The target is a nuclear transport factor 2 family protein from Bacillales.

Target sequence: MEVLLMDNFLKSNEMVNYPSAIEVFEQALAGFRANDPLPWITLLDDDALLELPFNPPGQPKRLSGKKAILSYFESLPASIDFESFSEVFIHSLDDRDWVVAELTAKGTIQASGKTYDNRYVIVMNTSEGQIRLQRDYFNPLTAIDS

Starting binder sequence: MSEEEKERILKEVKAFLRRKLGGFSKPLVKAIDEGDIEAYIKALMYLYAFGEKDLFERYKKLIEDILS

Predicted complex (target, then binder):
Amino acid sequence: MEVLLMDNFLKSNEMVNYPSAIEVFEQALAGFRANDPLPWITLLDDDALLELPFNPPGQPKRLSGKKAILSYFESLPASIDFESFSEVFIHSLDDRDWVVAELTAKGTIQASGKTYDNRYVIVMNTSEGQIRLQRDYFNPLTAIDS
Amino acid sequence: MSEEEKERILKEVKAFLRRKLGGFSKPLVKAIDEGDIEAYIKALMYLYAFGEKDLFERYKKLIEDILS
């Protein structure tokens, strides 16, 4: 890690000093697993785009900008106390600034006490170690499983 | 800084964490109640990340007082 950031001998900007999308995704996931979304919040670019293509009617499918994303995040605690993130499969792509990951997120819906259990596919694009795009695909029918 | 003022600031910080982080705030709030200095500092980082300037500055002074 620190060795990759030691660059007194770097010859060009094409040498990668920034974390890859996989590394960014892993830092964010590690935070969420520790009940600490701060790494994810810090890694969001000011102009990041969050897409939620399967969000139910009446909820946003696209959020443009870090402020909008964080405002949604605080209202989202509709309000799942996440308890685990498991069955994580991370798929590398030819472009190191792109990642696709699969995971299962389980928890408790605060308002009802009902179980939340959902499978995600997350597409993430990064630039210079900052999240530019996050697209979360999830099952909108999870309320049936509560 | 008076103990009354410290208590007021901590109450505001915990309310902020609950509002912004929902369920993710629970272990952090618990650690703050237990006097964990790393939790105090983590909360300061959240205030900065969310741009809560006034509460950030007041809480920063509380942290500095504790560390002195």
């Amino acid at each position: 890690m620190e060795v990759l950031l030691m660059d007194n001998f770097l010859k060009s900007n094409e040498m990668v000093n920034y974390p890859s999308a996989i590394e960014v995704f892993e830092q964010a996931l590690a935070g969420f697993r520790a009940n600490d979304p701060l790494p994810w919040i810090t890694l969001l670019d000011d102009d990041a785009l969050l897409e939620l293509p399967f969000n139910p009617p009446g909820q946003p499918k696209r959020l443009s900008g870090k402020k909008a994303i964080l405002s949604y995040f605080e209202s989202l605690p509709a309000s799942i106390d996440f308890e685990s993130f498991s069955e994580v499969f991370i798929h590398s792509l030819d472009d190191r600034d792109w990642v696709v990951a699969e995971l299962t997120a389980k928890g408790t819906i605060q308002a009802s006490g009902k179980t939340y259990d959902n499978r995600y596919v997350i597409v993430m694009n990064t630039s210079e170690g900052q999240i530019r795009l996050q697209r979360d695909y999830f099952n909108p029918l999870t309320a049936i499983d509560s | 800084m008076s103990e009354e003022e410290k208590e007021r600031i901590l109450k505001e910080v915990k309310a902020f964490l609950r509002r912004k982080l929902g369920g993710f705030s629970k272990p952090l709030v618990k650690a703050i109640d237990e006097g964990d200095i790393e939790a105090y500092i983590k909360a300061l980082m959240y205030l900065y990340a969310f741009g809560e300037k006034d509460l950030f500055e007041r809480y920063k002074k509380l942290i500095e007082d504790i560390l002195s």

All structures and binding effects described here are computed predictions, not measurements.

Honestly, the binder's F24->N + F50->L mutant looks like a large step backward in predicted binding. In the starting design, F24 on helix 2 nestles among the target's F32, N35, P37, F73 and F82, while F50 on helix 3 rests against target I41 and L70. The mutant has no reliable bound structure. Both swaps remove an aromatic ring from a mostly nonpolar surface, and a small polar asparagine is probably an especially poor substitute.

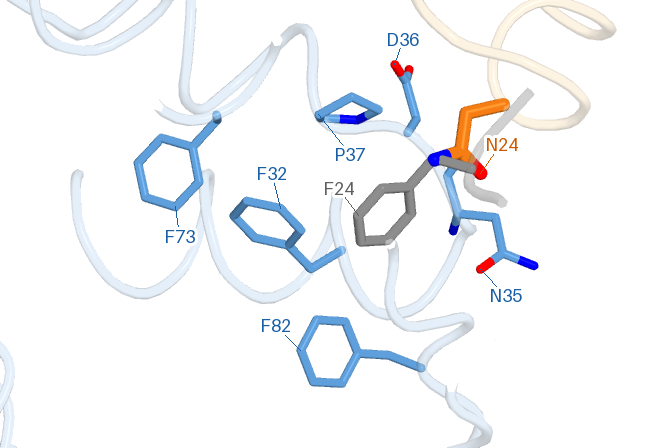
F24->N beside target F32, N35, D36, P37, F73 and F82, with the old side chain gray, the new one orange and target residues blue. The close-ups each come from a single predicted structure, whose polar contacts are dashed; the text counts only contacts that most of the models share.

In terms of predicted binding, K26->W + Y46->V is far behind the best design so far, still the starting sequence. Binder K26, on helix 2, forms a salt bridge with target D81. Y46, on helix 3, hydrogen-bonds to the target's D36 and L38 backbone and lies against P37, L38 and I41. Tryptophan has no charge and valine has neither the reach nor the hydroxyl, which may be why no dependable complex emerges.

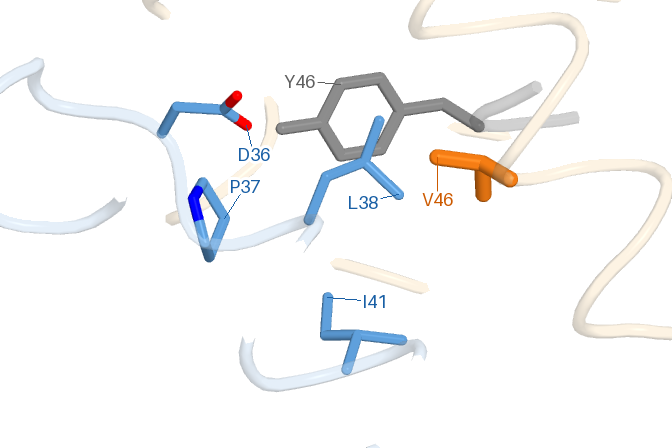
Y46->V beside target D36, P37, L38 and I41.

According to the prediction, the P27->L + K42->N variant binds much worse than the best design so far. Binder P27 sits against target N35 from helix 2, and K42 reaches from helix 3 to pair with target D36. Asparagine cannot supply that charge, and replacing proline may alter the local backbone. The mutant's placement is too uncertain to show which matters.

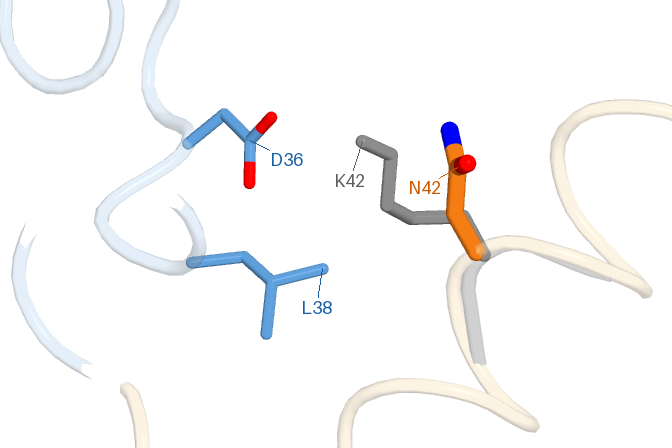
K42->N overlaid on the earlier design's pose, with target D36 and L38.

In this binder, F24->W + F50->Y sharply reduces predicted binding, and the complex no longer has a clear geometry. Both positions stay aromatic, but tryptophan brings a larger ring to the target's F32, F73 and F82, and tyrosine brings a hydroxyl near its I41 and L70. Aromatic character alone is apparently not enough.

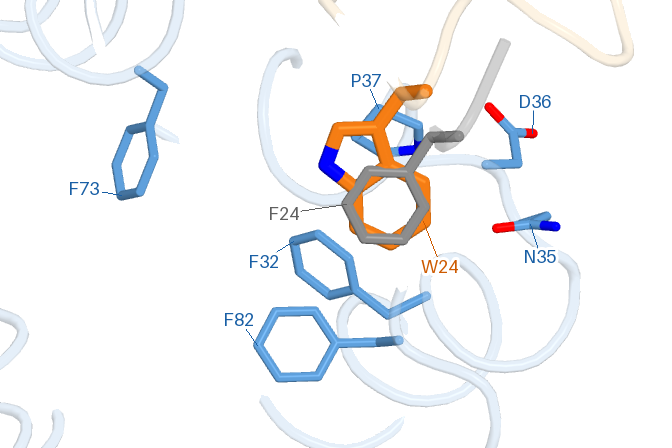
F24->W beside target F32, N35, D36, P37, F73 and F82.

The F24->K + Y46->F mutant is classed as strongly affinity-reducing in the prediction. Lysine puts a charge where the binder's ring met the target's aromatic cluster, and phenylalanine drops the hydroxyl that suits target D36. Either could be costly, and with no trustworthy bound model the two cannot be separated.

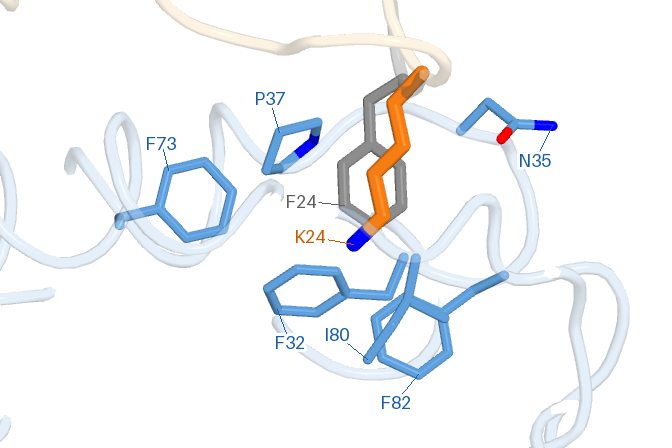
F24->K overlaid on the earlier design's pose, with target F32, N35, P37, F73, I80 and F82.

Honestly, the L21->V + M45->V mutant looks like a major loss of predicted binding. Binder L21, on helix 1, only grazes target P37, I41 and F73, and M45, on helix 3, leans on target L38. Such modest contacts do not readily explain why the mutant fails to settle on the target. Valine is shorter and less favorable in helices, so the binder's own structure may suffer.

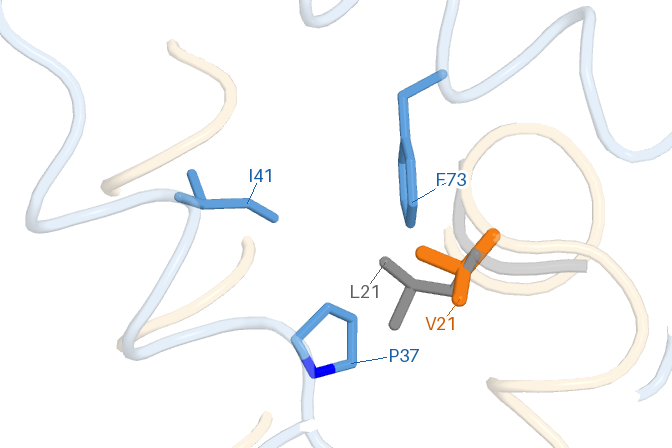
L21->V overlaid on the earlier design's pose, with target P37, I41 and F73.

In terms of predicted binding, G23->A + Y46->N is a long step back from the best design so far, with no well-defined complex. Binder G23, on helix 2, just brushes target N35 and D81, where a methyl group might crowd the backbone. Asparagine can hydrogen-bond, but it is probably too short to do so from position 46 and lacks a ring to cover target P37, L38 and I41.

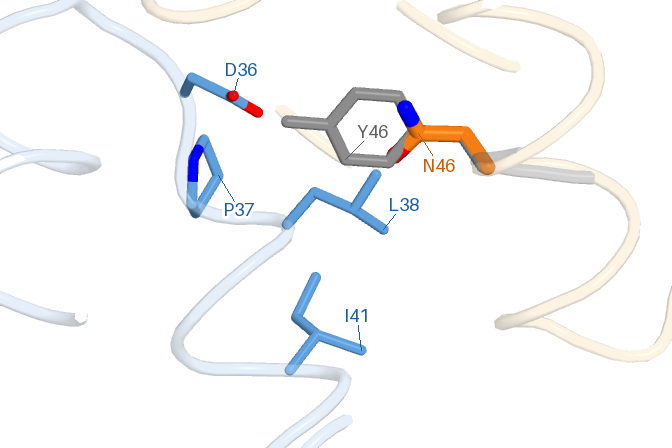
Y46->N overlaid on the earlier design's pose, with target D36, P37, L38 and I41.

According to the prediction, the Y46->F + A49->S variant binds far worse than the best design so far and cannot be placed reliably. Binder A49, on helix 3, has only glancing contact with target L38 and I41, and serine adds polarity there. Y46->F has now fared badly with two different partners, which suggests the tyrosine hydroxyl matters, although neither mutant isolates it.

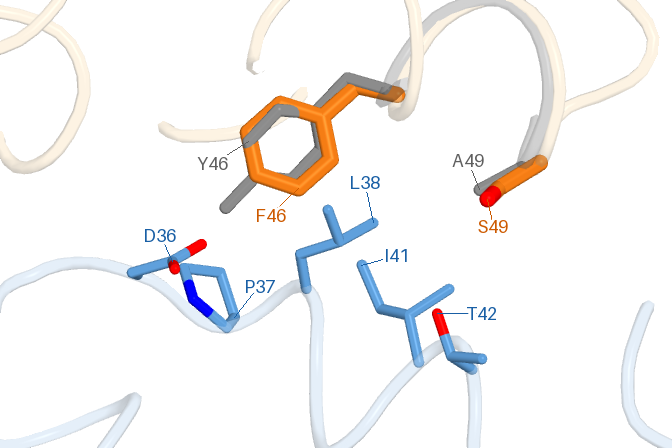
Y46->F + A49->S overlaid on the earlier design's pose, with target D36, P37, L38, I41 and T42.

In this binder, D33->E + M45->Q boosts predicted binding. Binder position 33, on helix 2, makes no lasting contact with the target as either residue, and Q45 rests on target L38 as methionine did. These contacts do not explain the gain. Glutamate generally suits a helix better than aspartate, and glutamine keeps a long, unbranched shape while tolerating water, so either might help. Both swaps are carried forward in the new best design so far.

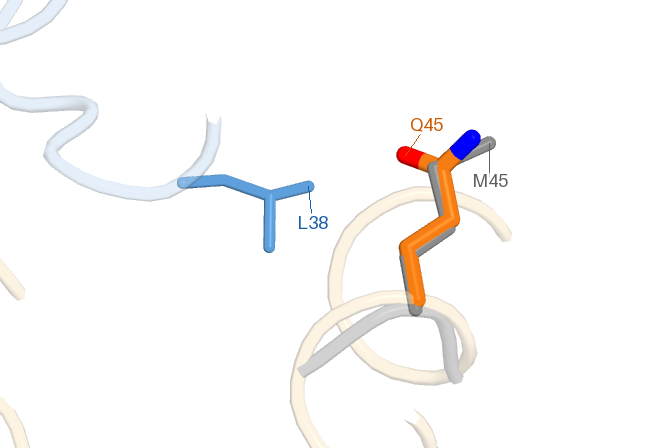
M45->Q beside target L38.

The F24->I + K42->T mutant falls in the strongly affinity-reducing class by prediction, and its bound position is unresolved. In the best design so far, binder F24 also reaches target P77 and F85, and K42 lies against target D36 as well as pairing with its charge. Isoleucine probably cannot span that broad patch, and threonine is short and neutral.

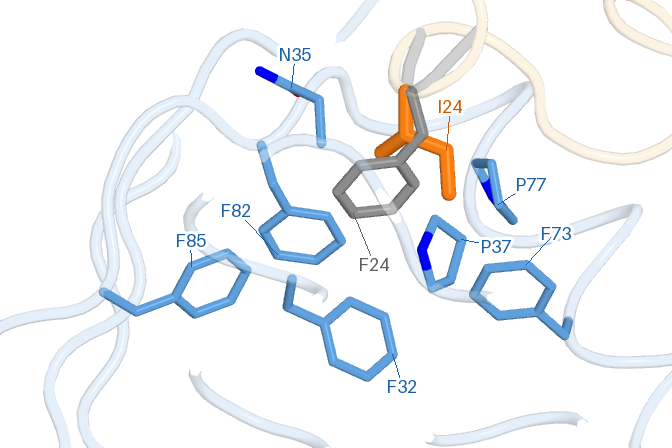
F24->I overlaid on the earlier design's pose, with target F32, N35, P37, F73, P77, F82 and F85.

Honestly, the K20->L + Y46->H mutant looks like a steep decline in predicted binding, yielding no credible complex. Binder K20, on helix 1, lies along target E74 and forms a salt bridge with it, which leucine cannot do. Histidine keeps a ring and polar atoms at position 46, but probably falls short of tyrosine's reach toward the target's D36 and L38 backbone.

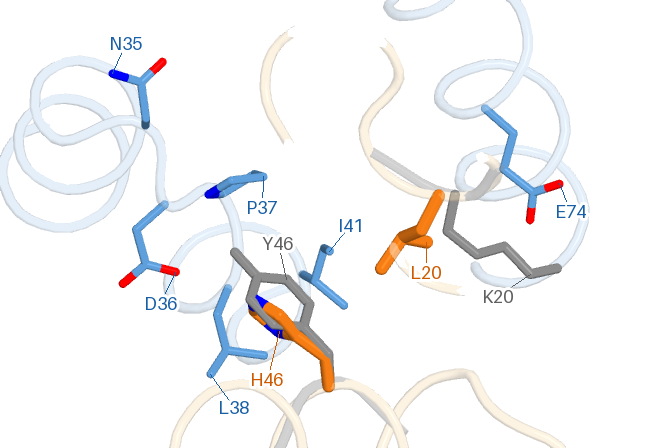
K20->L + Y46->H overlaid on the earlier design's pose, with target N35, D36, P37, L38, I41 and E74.

In terms of predicted binding, K20->Q + K42->R is a step backward from the best design so far. Binder Q20 stays against target E74 but trades the salt bridge for a hydrogen bond. R42 keeps the salt bridge to target D36, while its side chain now rests on target L38. Elsewhere, binder R19 settles against target E74 and F24 loses touch with target F73. The lost charge pair is a plausible cause, though the shifted packing may contribute.

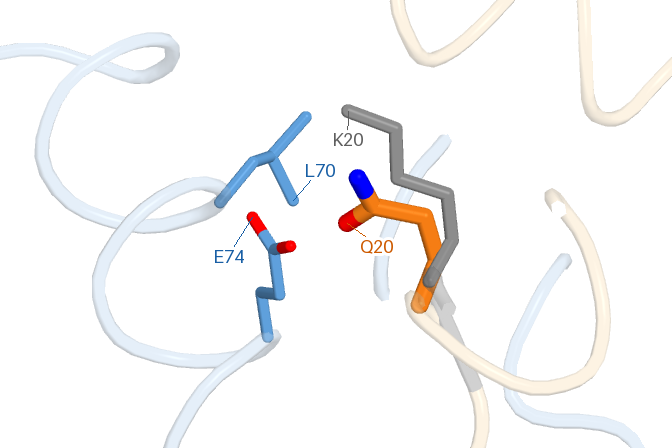
K20->Q beside target L70 and E74.

According to the prediction, the F24->W + F50->L variant binds worse than the best design so far. Binder W24 keeps the target's F32, N35, P37 and F82 but gives up F73, P77 and F85, and L50 keeps target I41 but loses L70. The larger ring seems to fit less well, and the leucine seems too short. Each swap appeared earlier in a much heavier predicted loss, so its partner or the surrounding sequence apparently matters.

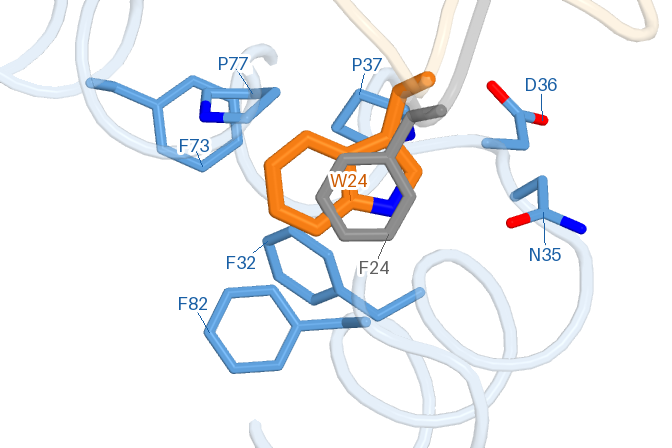
F24->W beside target F32, N35, D36, P37, F73, P77 and F82.

In this binder, K42->E + F50->Y greatly reduces predicted binding and leaves the docking uncertain. Glutamate faces target D36 with a like charge, probably turning attraction into repulsion. Tyrosine again adds a hydroxyl by the nonpolar target residues I41 and L70, so the charge reversal cannot take all the blame with certainty.

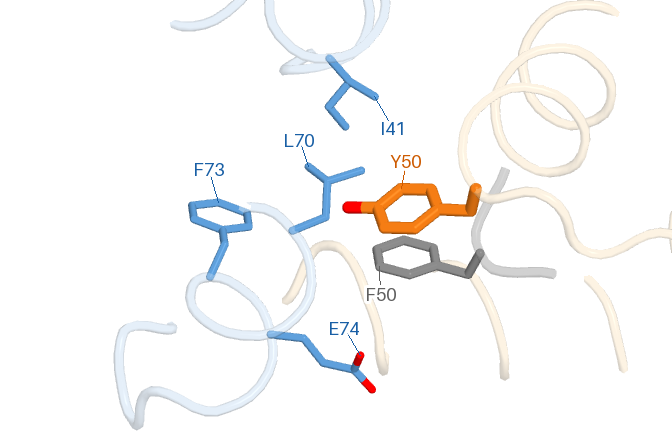
F50->Y beside target I41, L70, F73 and E74.

For the R19->Y + F24->L mutant, the predicted classification is strongly affinity-reducing, with no convincing bound arrangement. Binder R19, on helix 1, only skims target E74, though tyrosine removes a positive charge near that acid. Leucine keeps position 24 hydrophobic but, like isoleucine, lacks the flat ring that appears to suit the target's aromatic cluster.

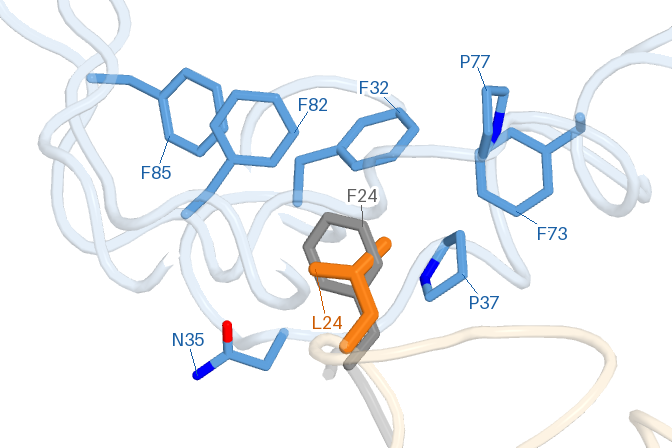
F24->L beside target F32, N35, P37, F73, P77, F82 and F85.

Honestly, the K20->H + K26->R mutant looks like a step backward in predicted binding. Binder H20 touches and hydrogen-bonds to target E74 but forms no salt bridge. R26 preserves the charge pair with target D81, and binder F24 slips away from target F85. As with glutamine, a hydrogen bond from position 20 seems not to replace lysine's charge, although both mutants also carry an arginine swap.

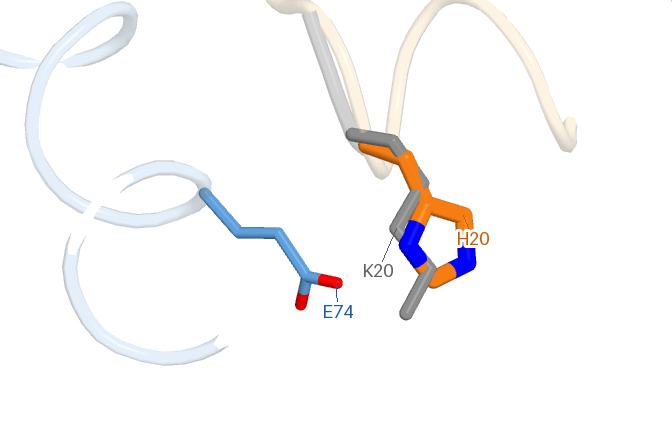
K20->H beside target E74.

In terms of predicted binding, G51->D + D54->E is an improvement over the best design so far. Binder position 51 lies in a loop and position 54 on helix 4, and neither holds a steady contact with the target before or after. The contacts therefore offer no explanation. Aspartate might stiffen the loop, or glutamate might stabilize the helix. Both swaps are carried forward, making this the best design so far.

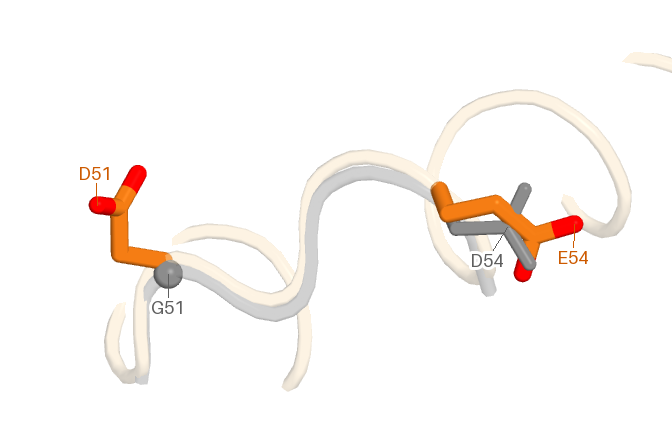
G51->D + D54->E, with no target residue close enough to be drawn.

According to the prediction, the R19->K + I66->E variant binds about as well as the best design so far. Binder K19 keeps the positive charge and lies more firmly against target E74 than arginine did, while position 66, on helix 4, stays clear of the target. The closer contact brings no evident net benefit, and neither swap is kept.

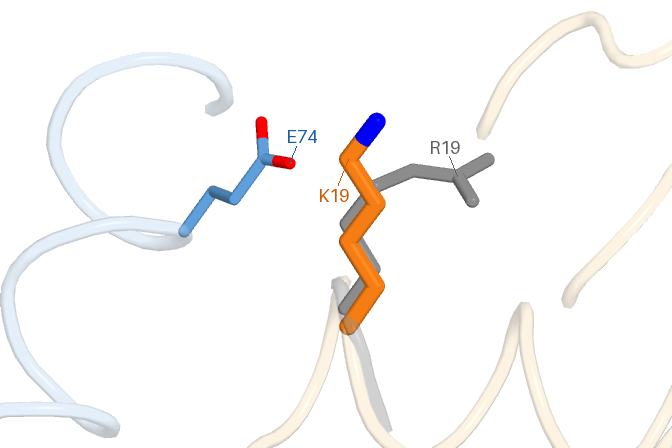
R19->K beside target E74.

The best design overall carries D33->E + M45->Q + G51->D + D54->E. It is predicted to bind better than the starting design, with a confidently modelled interface.

Final binder sequence: MSEEEKERILKEVKAFLRRKLGGFSKPLVKAIEEGDIEAYIKALQYLYAFDEKELFERYKKLIEDILS

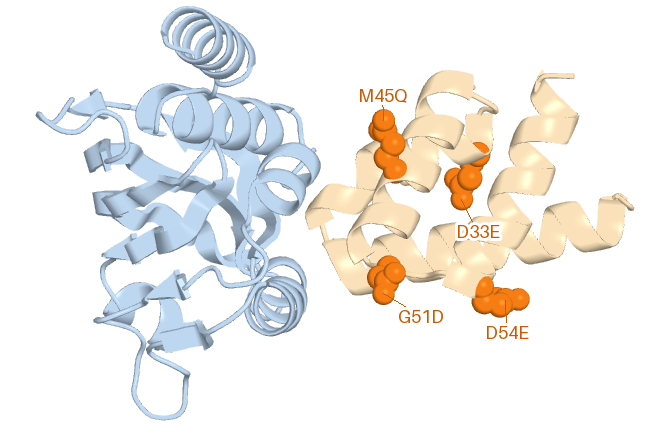
The whole final complex, with the target pale blue, the binder pale orange and the side chains that differ from the start as orange spheres.

The predictions favor a binder with three aromatic anchors. Phenylalanine at 24 covers the target's F32, N35, P37, F73, P77, F82 and F85. Tyrosine at 46 lies on target P37, L38 and I41 and hydrogen-bonds to D36 and the L38 backbone. Phenylalanine at 50 spans target I41 and L70. Around these, the predictions favor positive side chains facing the target's acids: binder K20 opposite E74, K26 opposite D81 and K42 opposite D36. Arginine keeps the salt bridge at 26 or 42, but appears only in mutants predicted to bind less well. Binder P27 against target N35 and the long, unbranched Q45 against target L38 complete the interface.

The changes to avoid, on these predictions, are resizing or adding polarity to either phenylalanine, replacing the tyrosine, and neutralizing or reversing the lysines' charges. Shortening binder L21 and position 45 together also fares badly. Because every swap came in a pair, each single-position preference is an inference. The predicted gains come from leaving the anchors and salt bridges intact and placing polar or acidic residues at the edge of the interface or away from it.